# Minibinder mutations against a DUF3173 protein

The target was a DUF3173 domain-containing protein from Enterococcus.

Target sequence: MEKELDVMVSRSDLIEIGFKPTQASNMLKKSKEYLVKVEGVSFYDNRQINVVPARIIEKLFHIQISKREV

Starting binder: MSVKEELKELKEEAKEALEKGKEEEVKEKIYEFLDILKENADQSKQFRDGAQIFEYIIRQLERTGKRKKRIKDILSIMQAIVKDL

Co-folded model of the target and the binder:
């Protein structure tokens, strides 16, 4: 249906994948900035929101988080 | 009444219910808020992403139980979503 929702990615998820803590924090920060500035979703500029859609991480950092092949 | 105004009222009702300690009513308003976001998820990026974030948060609430601190965080996010619509 039209109600498709993405997998959300946290700082801890990125660290578990193998990124350093500072890399994970920066990735979330840039992802939130992209969502706010480019996609126009201003509520991501909220301290209570500490996750971003996986699609944004994959788009900005050219990695694959969804483990479809496995 | 517009979808935004409906969501705004649900947020205010949830806030009032929390202040009165009516946790079941708070949950009812929160779930209704999510349902409306999901029903309108194709209208804008704000609705789509709002539904995504809010559903994630509700699933976390279900795991950790009905903590007042967690509910206050949810109300803050409801307000942020409404303002962005």
């Amino acid at each position: 249906m039209e109600k498709e929702l993405d997998v959300m990615v946290s700082r801890s998820d990125l660290i578990e994948i193998g990124f350093k803590p500072t890399q994970a924090s920066n990735m979330l920060k840039k992802s939130k900035e992209y969502l706010v500035k480019v996609e126009g979703v201003s509520f991501y500029d909220n301290r209570q929101i500490n996750v971003v859609p996986a699609r944004i991480i994959e788009k900005l950092f050219h990695i694959q988080i969804s483990k479809r092949e496995v | 009444m517009s979808v935004k105004e409906e969501l705004k009222e649900l947020k205010e009702e949830a806030k009032e219910a929390l202040e009165k300690g009516k946790e079941e009513e708070v949950k009812e308003k929160i779930y209704e808020f999510l349902d409306i976001l999901k029903e309108n998820a194709d209208q804008s990026k704000q609705f789509r992403d709002g539904a995504q974030i809010f559903e994630y948060i509700i699933r976390q609430l279900e795991r950790t139980g009905k903590r007042k601190k967690r509910i206050k965080d949810i109300l803050s996010i409801m307000q942020a979503i409404v303002k962005d619509l």

All structures were generated by a model, and their effects on binding were predicted rather than measured.

## The middle of binder helix 3

The first variant carried Q52->L in helix 3. The starting design had no reliable docking pose, so Q52 had no assignable partner. Predicted affinity improved, and the variant became the baseline. L52 packed against target M8, suggesting that a nonpolar side chain beside this methionine helped settle the binder in place.

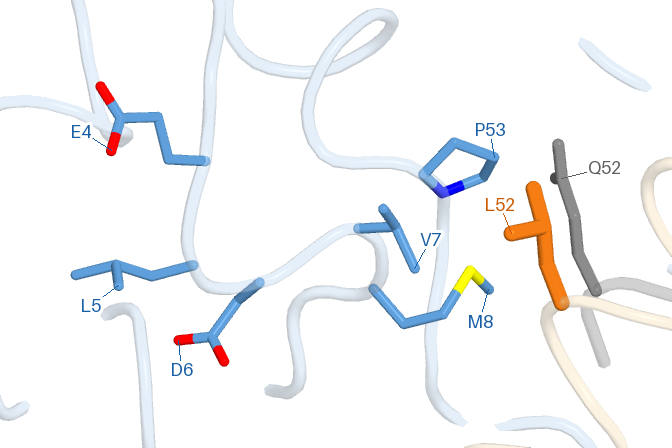
Q52->L near target L5, D6, M8 and P53, with the old side chain gray, the new one orange and target residues blue. In every panel, a dashed line is a polar contact in that particular model; a bond that most other predictions lack is treated as absent in the text.

G50->K replaced a helix 3 glycine that only grazed target F43. The change was predicted to hurt binding severely and was dropped. No dependable pose remained, possibly because a long, charged side chain could not fit where glycine had approached the aromatic ring.

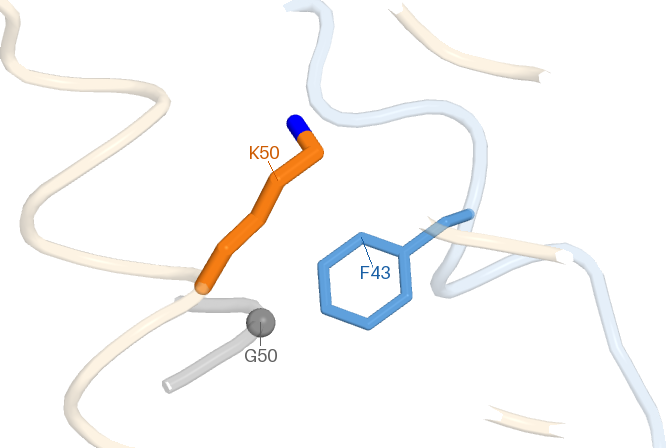
G50->K beside target F43.

D49->N altered a helix 3 aspartate that packed on target F43 and Y44, hydrogen-bonded to Y44 and formed a salt bridge with target R55, while lying near the like charge of target E39. Under this mutation, predicted affinity held about steady, and the baseline was kept. N49 retained the F43 and Y44 contacts and added target V41. Relief of the repulsion may have offset the lost salt bridge, although neighboring contacts shifted too.

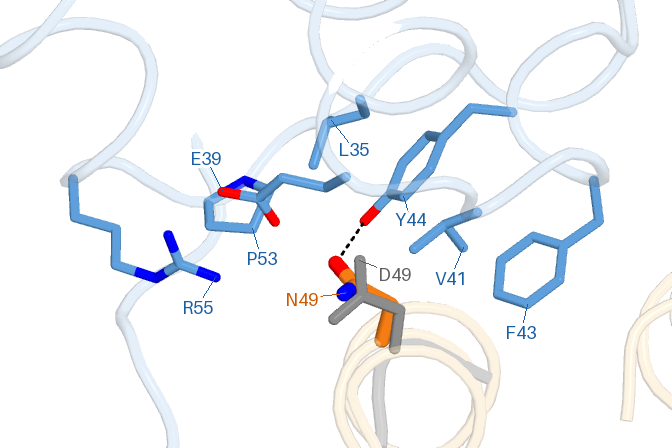
D49->N among target E39, V41, F43, Y44 and R55.

The next variant combined K45->Q, I53->V and Y56->G in helix 3 with S76->A in helix 4. Binder K45 had rested on target E39, I53 on target F43, Y44 and I49, and Y56 on target M8 and V51, while S76 had brushed target Q48. Relative to the baseline, the set weakened the predicted association and was discarded. The pose became uncertain. Removing the Y56 ring from its nonpolar partners was a plausible cause, but this variant did not isolate it.

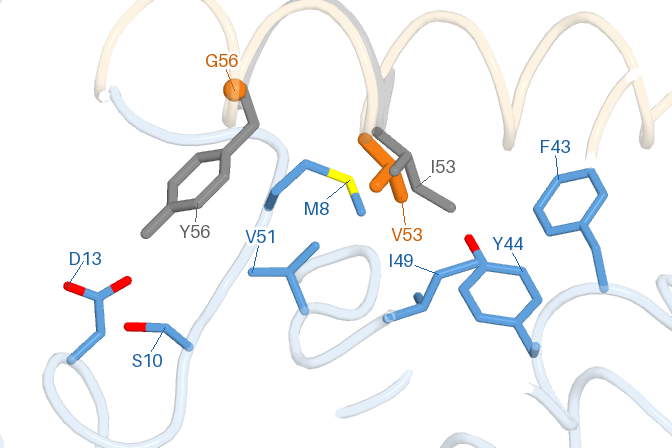
I53->V and Y56->G laid onto the earlier design's pose, near target M8, F43, Y44, I49 and V51.

D49->H was paired with E55->R, also in helix 3. Binder D49 sat between target E39 and R55, against F43 and Y44, whereas binder E55 had no consistent partner. The pair raised predicted affinity and was carried forward. H49 hydrogen-bonded to target E39 and Y44 and packed on V41, F43, Y44 and P53, while binder R55 lightly touched target L5. Histidine probably suited this mixed site by offering a ring and polar nitrogens without a negative charge, though the credit could not be divided between the mutations.

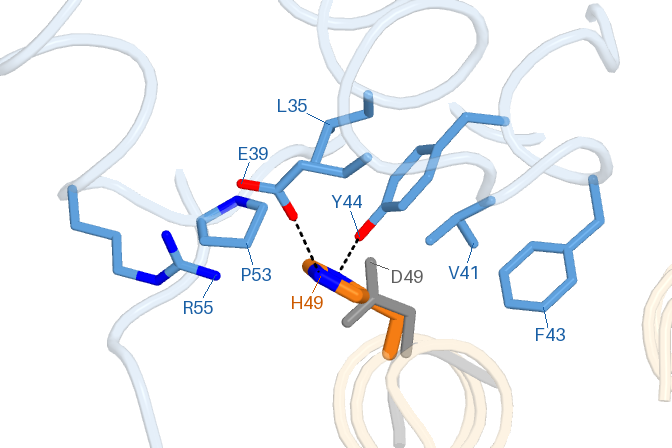
D49->H among target E39, V41, F43, Y44, P53 and R55.

## Helices 3 and 4 around target F43 and Y44

H49->R and I81->V changed the histidine bonded to target E39 and Y44 and a helix 4 isoleucine that packed on target F43. Predicted affinity was heavily compromised, and neither was kept. The variant had no reliable pose. Arginine may have been too long for the histidine's site, valine may have covered F43 less well, or both.

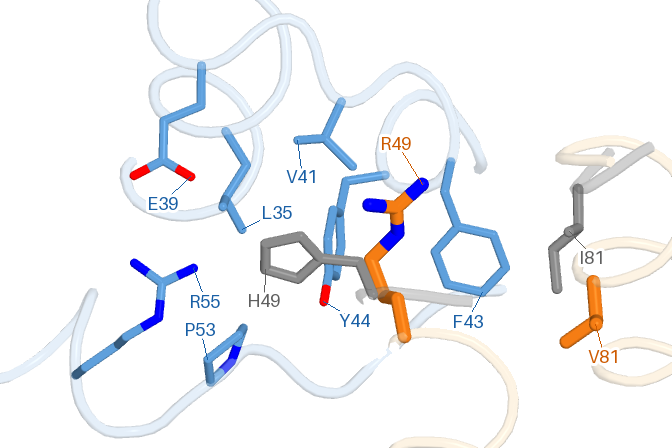
H49->R and I81->V, shown with target E39, V41, F43, Y44 and R55.

R48->Y replaced a helix 3 arginine that had no stable target contact. The change was roughly neutral for predicted binding, so the baseline stood. Y48 packed on target L5 and binder L52 reached target P53, but binder Q46 left target F43. The added contacts brought no clear net gain.

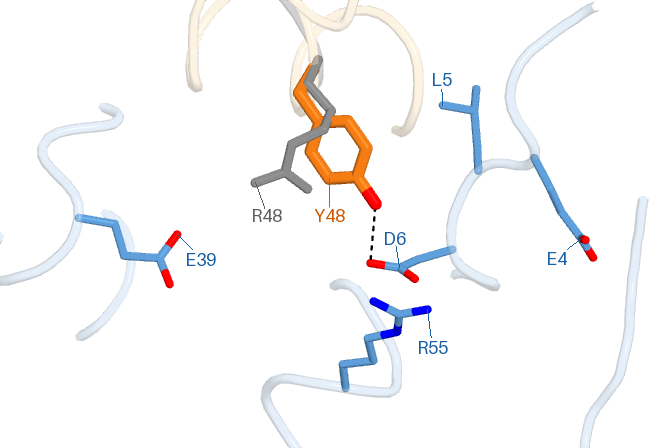
R48->Y near target E4, L5 and D6.

H49->L was combined with D73->N in helix 4. H49 had supplied both packing and hydrogen bonds around target Y44, while D73 had only skimmed target Q48. Under these mutations, predicted affinity went down, and the variant was set aside. N73 packed on and hydrogen-bonded to target Q48, but L49 retained only target V41 and P53. The lost hydrogen bonds and aromatic contacts at position 49 were the likelier explanation.

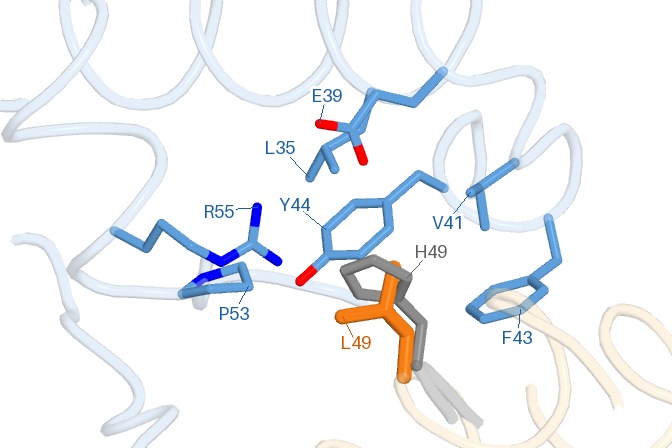
H49->L among target E39, V41, F43, Y44 and P53.

L52->I altered the leucine that by then packed on target L5, D6 and M8. Relative to the baseline, it weakened the modelled association, and leucine stayed. I52 touched the same residues, so its partners did not explain the decline. Isoleucine branches closer to the backbone and may have fitted this patch, or the helix, less comfortably.

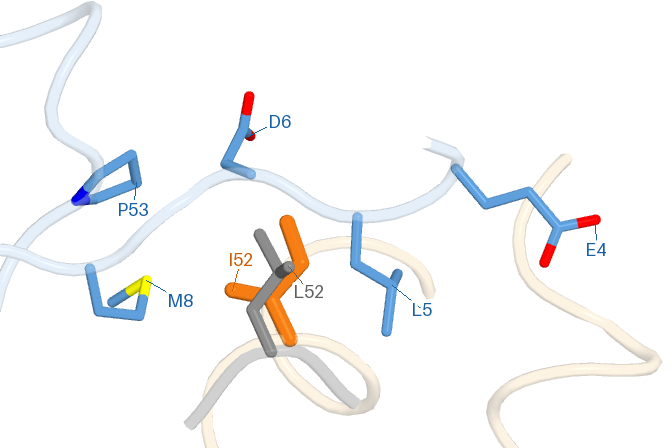
L52->I against target L5, D6 and M8.

I53->V was then tested alone, shortening a side chain that packed on target F43, Y44 and I49. It raised predicted affinity and entered the baseline. V53 kept the same partners, while binder D73 gained a hydrogen bond to target Q48 and binder Q46 left F43. Those same shifts had accompanied L52->I, so they did not account for the gain; the smaller side chain may simply have seated better. The result also made I53->V an unlikely cause of the earlier four-mutation decline.

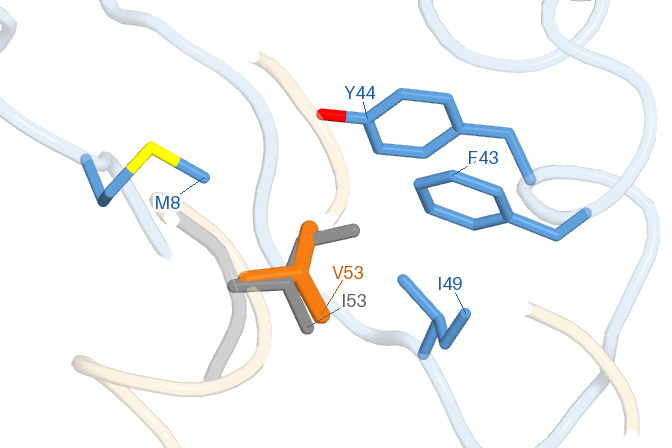
I53->V near target M8, F43, Y44 and I49.

## Helix 4 and the target's S42 to I49 stretch

D73->A and A80->D both lay in helix 4. D73 had packed on and hydrogen-bonded to target Q48, and A80 had made only glancing contact with target F43 and N46. Predicted affinity improved, and both were retained. A73 still rested on Q48, while D80 packed on F43 and N46 and hydrogen-bonded to N46. Binder S76 moved its hydrogen bonding from Q48 to N46, and V53 lost touch with F43. Polar pairing with the N46 amide may have driven the gain, but neither mutation was tested alone.

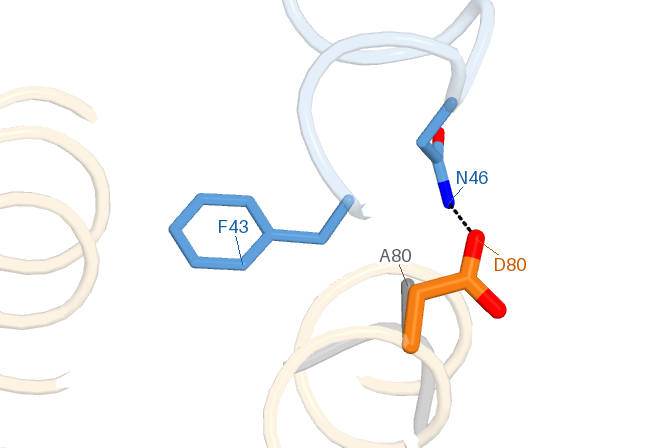
A80->D beside target F43 and N46.

The next variant carried H49->V and V53->I in helix 3 with I77->F and D84->Q in helix 4. H49 and V53 had both packed on target Y44, I77 had lain against target Q48 and I49, and D84 had hydrogen-bonded to the backbone of target S42 and F43. The changes were predicted to hurt binding badly and were dropped. No trustworthy pose emerged. Losing histidine and restoring isoleucine both ran against earlier trends, and the larger helix 4 residues may have added crowding.

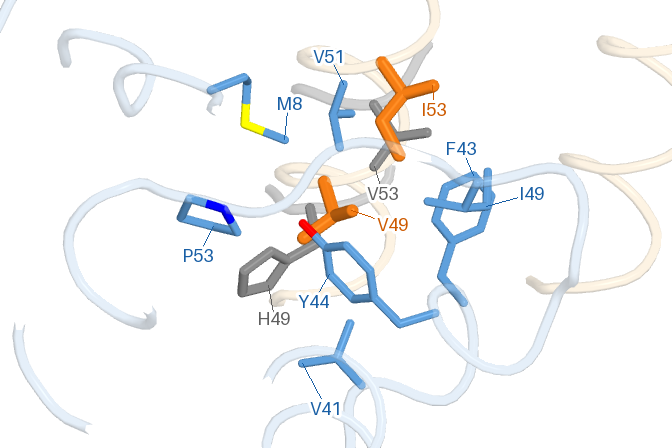
H49->V and V53->I near target V41, F43, Y44, I49 and P53.

## The flank facing the target's N-terminal loop

K38->L replaced a helix 2 lysine with no lasting target contact. Under this mutation, predicted affinity stayed about level, and the baseline was unchanged. L38 also made no steady contact, consistent with a peripheral position, although binder K45 gained a hydrogen bond to the backbone of target E39.

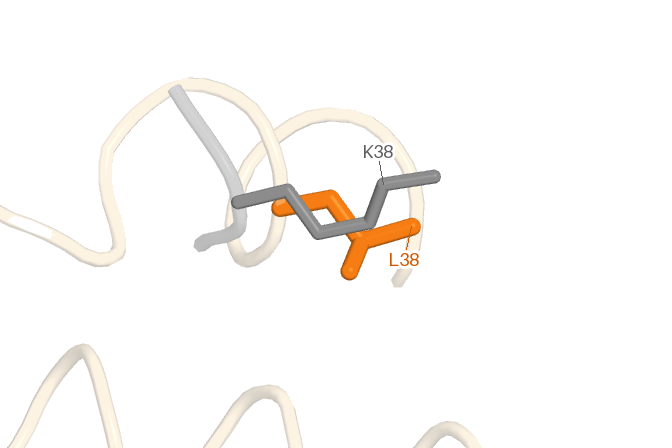
K38->L, with no target residue close enough to be drawn.

R48->Y was tested on the updated baseline, where the arginine lay near the like charge of target K3. It did not appreciably alter the predicted association and was not adopted. Y48 packed on target L5 and D6 and hydrogen-bonded to the D6 side chain and backbone. These favorable-looking contacts left the flat outcome unexplained.

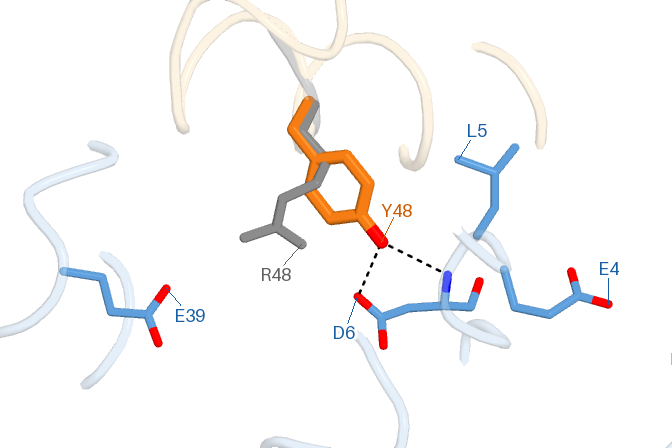
R48->Y near target E4, L5 and D6.

K38->L and R48->Y were next joined by L18->Y in helix 1 and K27->L in helix 2. Binder L18, K27 and K38 had no regular target contacts, and R48 sat near target K3. The combination raised predicted affinity and became the baseline. Y48 again engaged target L5 and D6, L38 grazed L5, and binder L52 and R55 now packed on it, while Y18 and L27 made no steady contact. Since K38->L and R48->Y had each been neutral alone, the gain may have come from jointly enclosing L5 or from indirect effects of the other two on the binder's fold.

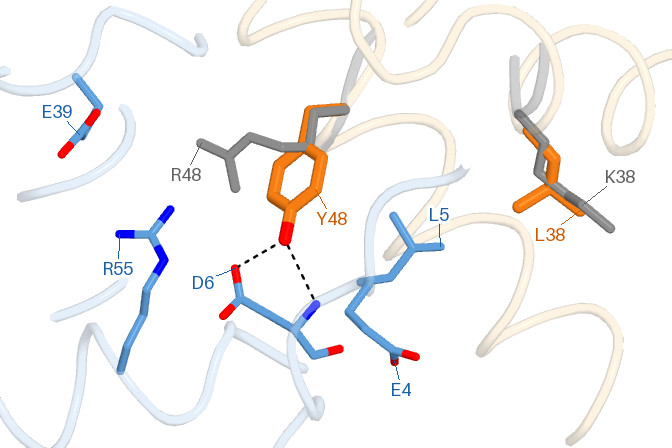
R48->Y and K38->L near target E4, L5 and D6.

Another variant combined L38->I, L52->F, Y56->H and D84->N. L38 had grazed target L5, L52 had packed on target L5, D6, M8 and P53, Y56 had covered target M8 and V51, and D84 had bonded to the backbone of target S42 and F43. Predicted affinity was severely compromised, and the baseline was kept. I38 lost contact, F52 retained only L5 and H56 only V51, while N84 hydrogen-bonded to S42 but no longer to F43. Uncovering M8 was a plausible cause, though it could not be separated from the other losses.

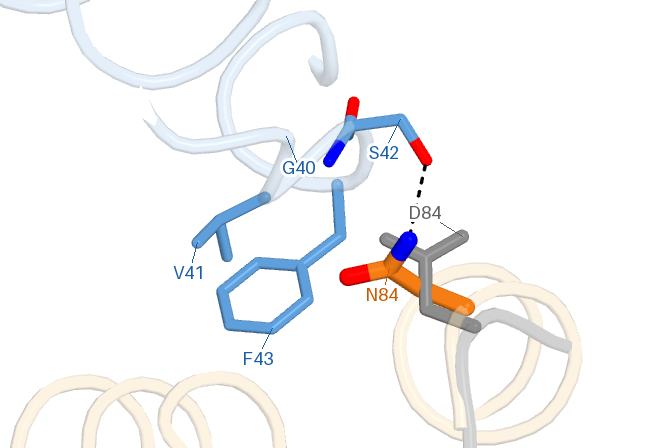
D84->N near target G40, V41, S42 and F43.

## What the predictions favor at this interface

The best design carried L18->Y, K27->L, K38->L, R48->Y, D49->H, Q52->L, I53->V, E55->R, D73->A and A80->D. Its predicted binding far exceeded that of the start, and its interface was modelled with confidence.

Final binder: MSVKEELKELKEEAKEAYEKGKEEEVLEKIYEFLDILLENADQSKQFYHGALVFRYIIRQLERTGKRKKRIKAILSIMQDIVKDL

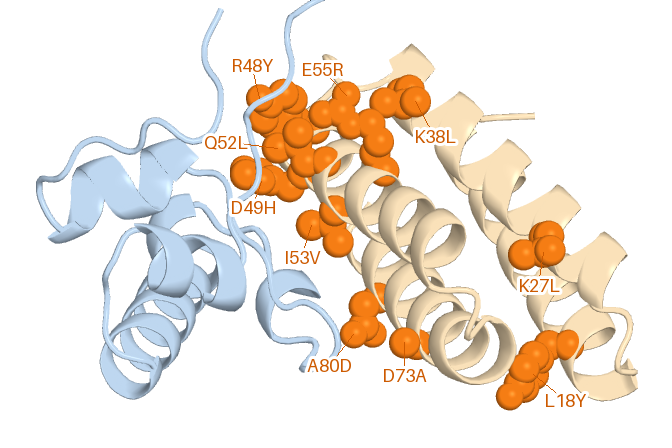
The final complex, with the target pale blue, the binder pale orange and side chains that differ from the start as orange spheres.

Binder helices 3 and 4 carried the interface. On helix 3, the predictions favored leucine at 52 against target L5, D6, M8 and P53, and a compact valine at 53 against target Y44 and I49. These were the two gains traced to single mutations. The best design also placed an aromatic ring at 56 over target M8 and V51, and histidine at 49 to combine packing with a hydrogen bond to target Y44. Tyrosine at 48 engaged target L5 and D6 but belonged to an improvement only in combination.

On helix 4, the favored arrangement paired polar residues with the target's polar groups: S76 and D80 with target N46, and D84 with the backbone of target S42 and F43. Nonpolar A73 and I77 rested on target Q48, and I81 on target F43.

The predictions argued against lysine in place of glycine at binder position 50 and isoleucine at 52. Less conclusively, because they came with other mutations, they disfavored arginine or aliphatic residues at 49, phenylalanine at 52 or 77, a shorter side chain at 81, and replacing Y56 or D84.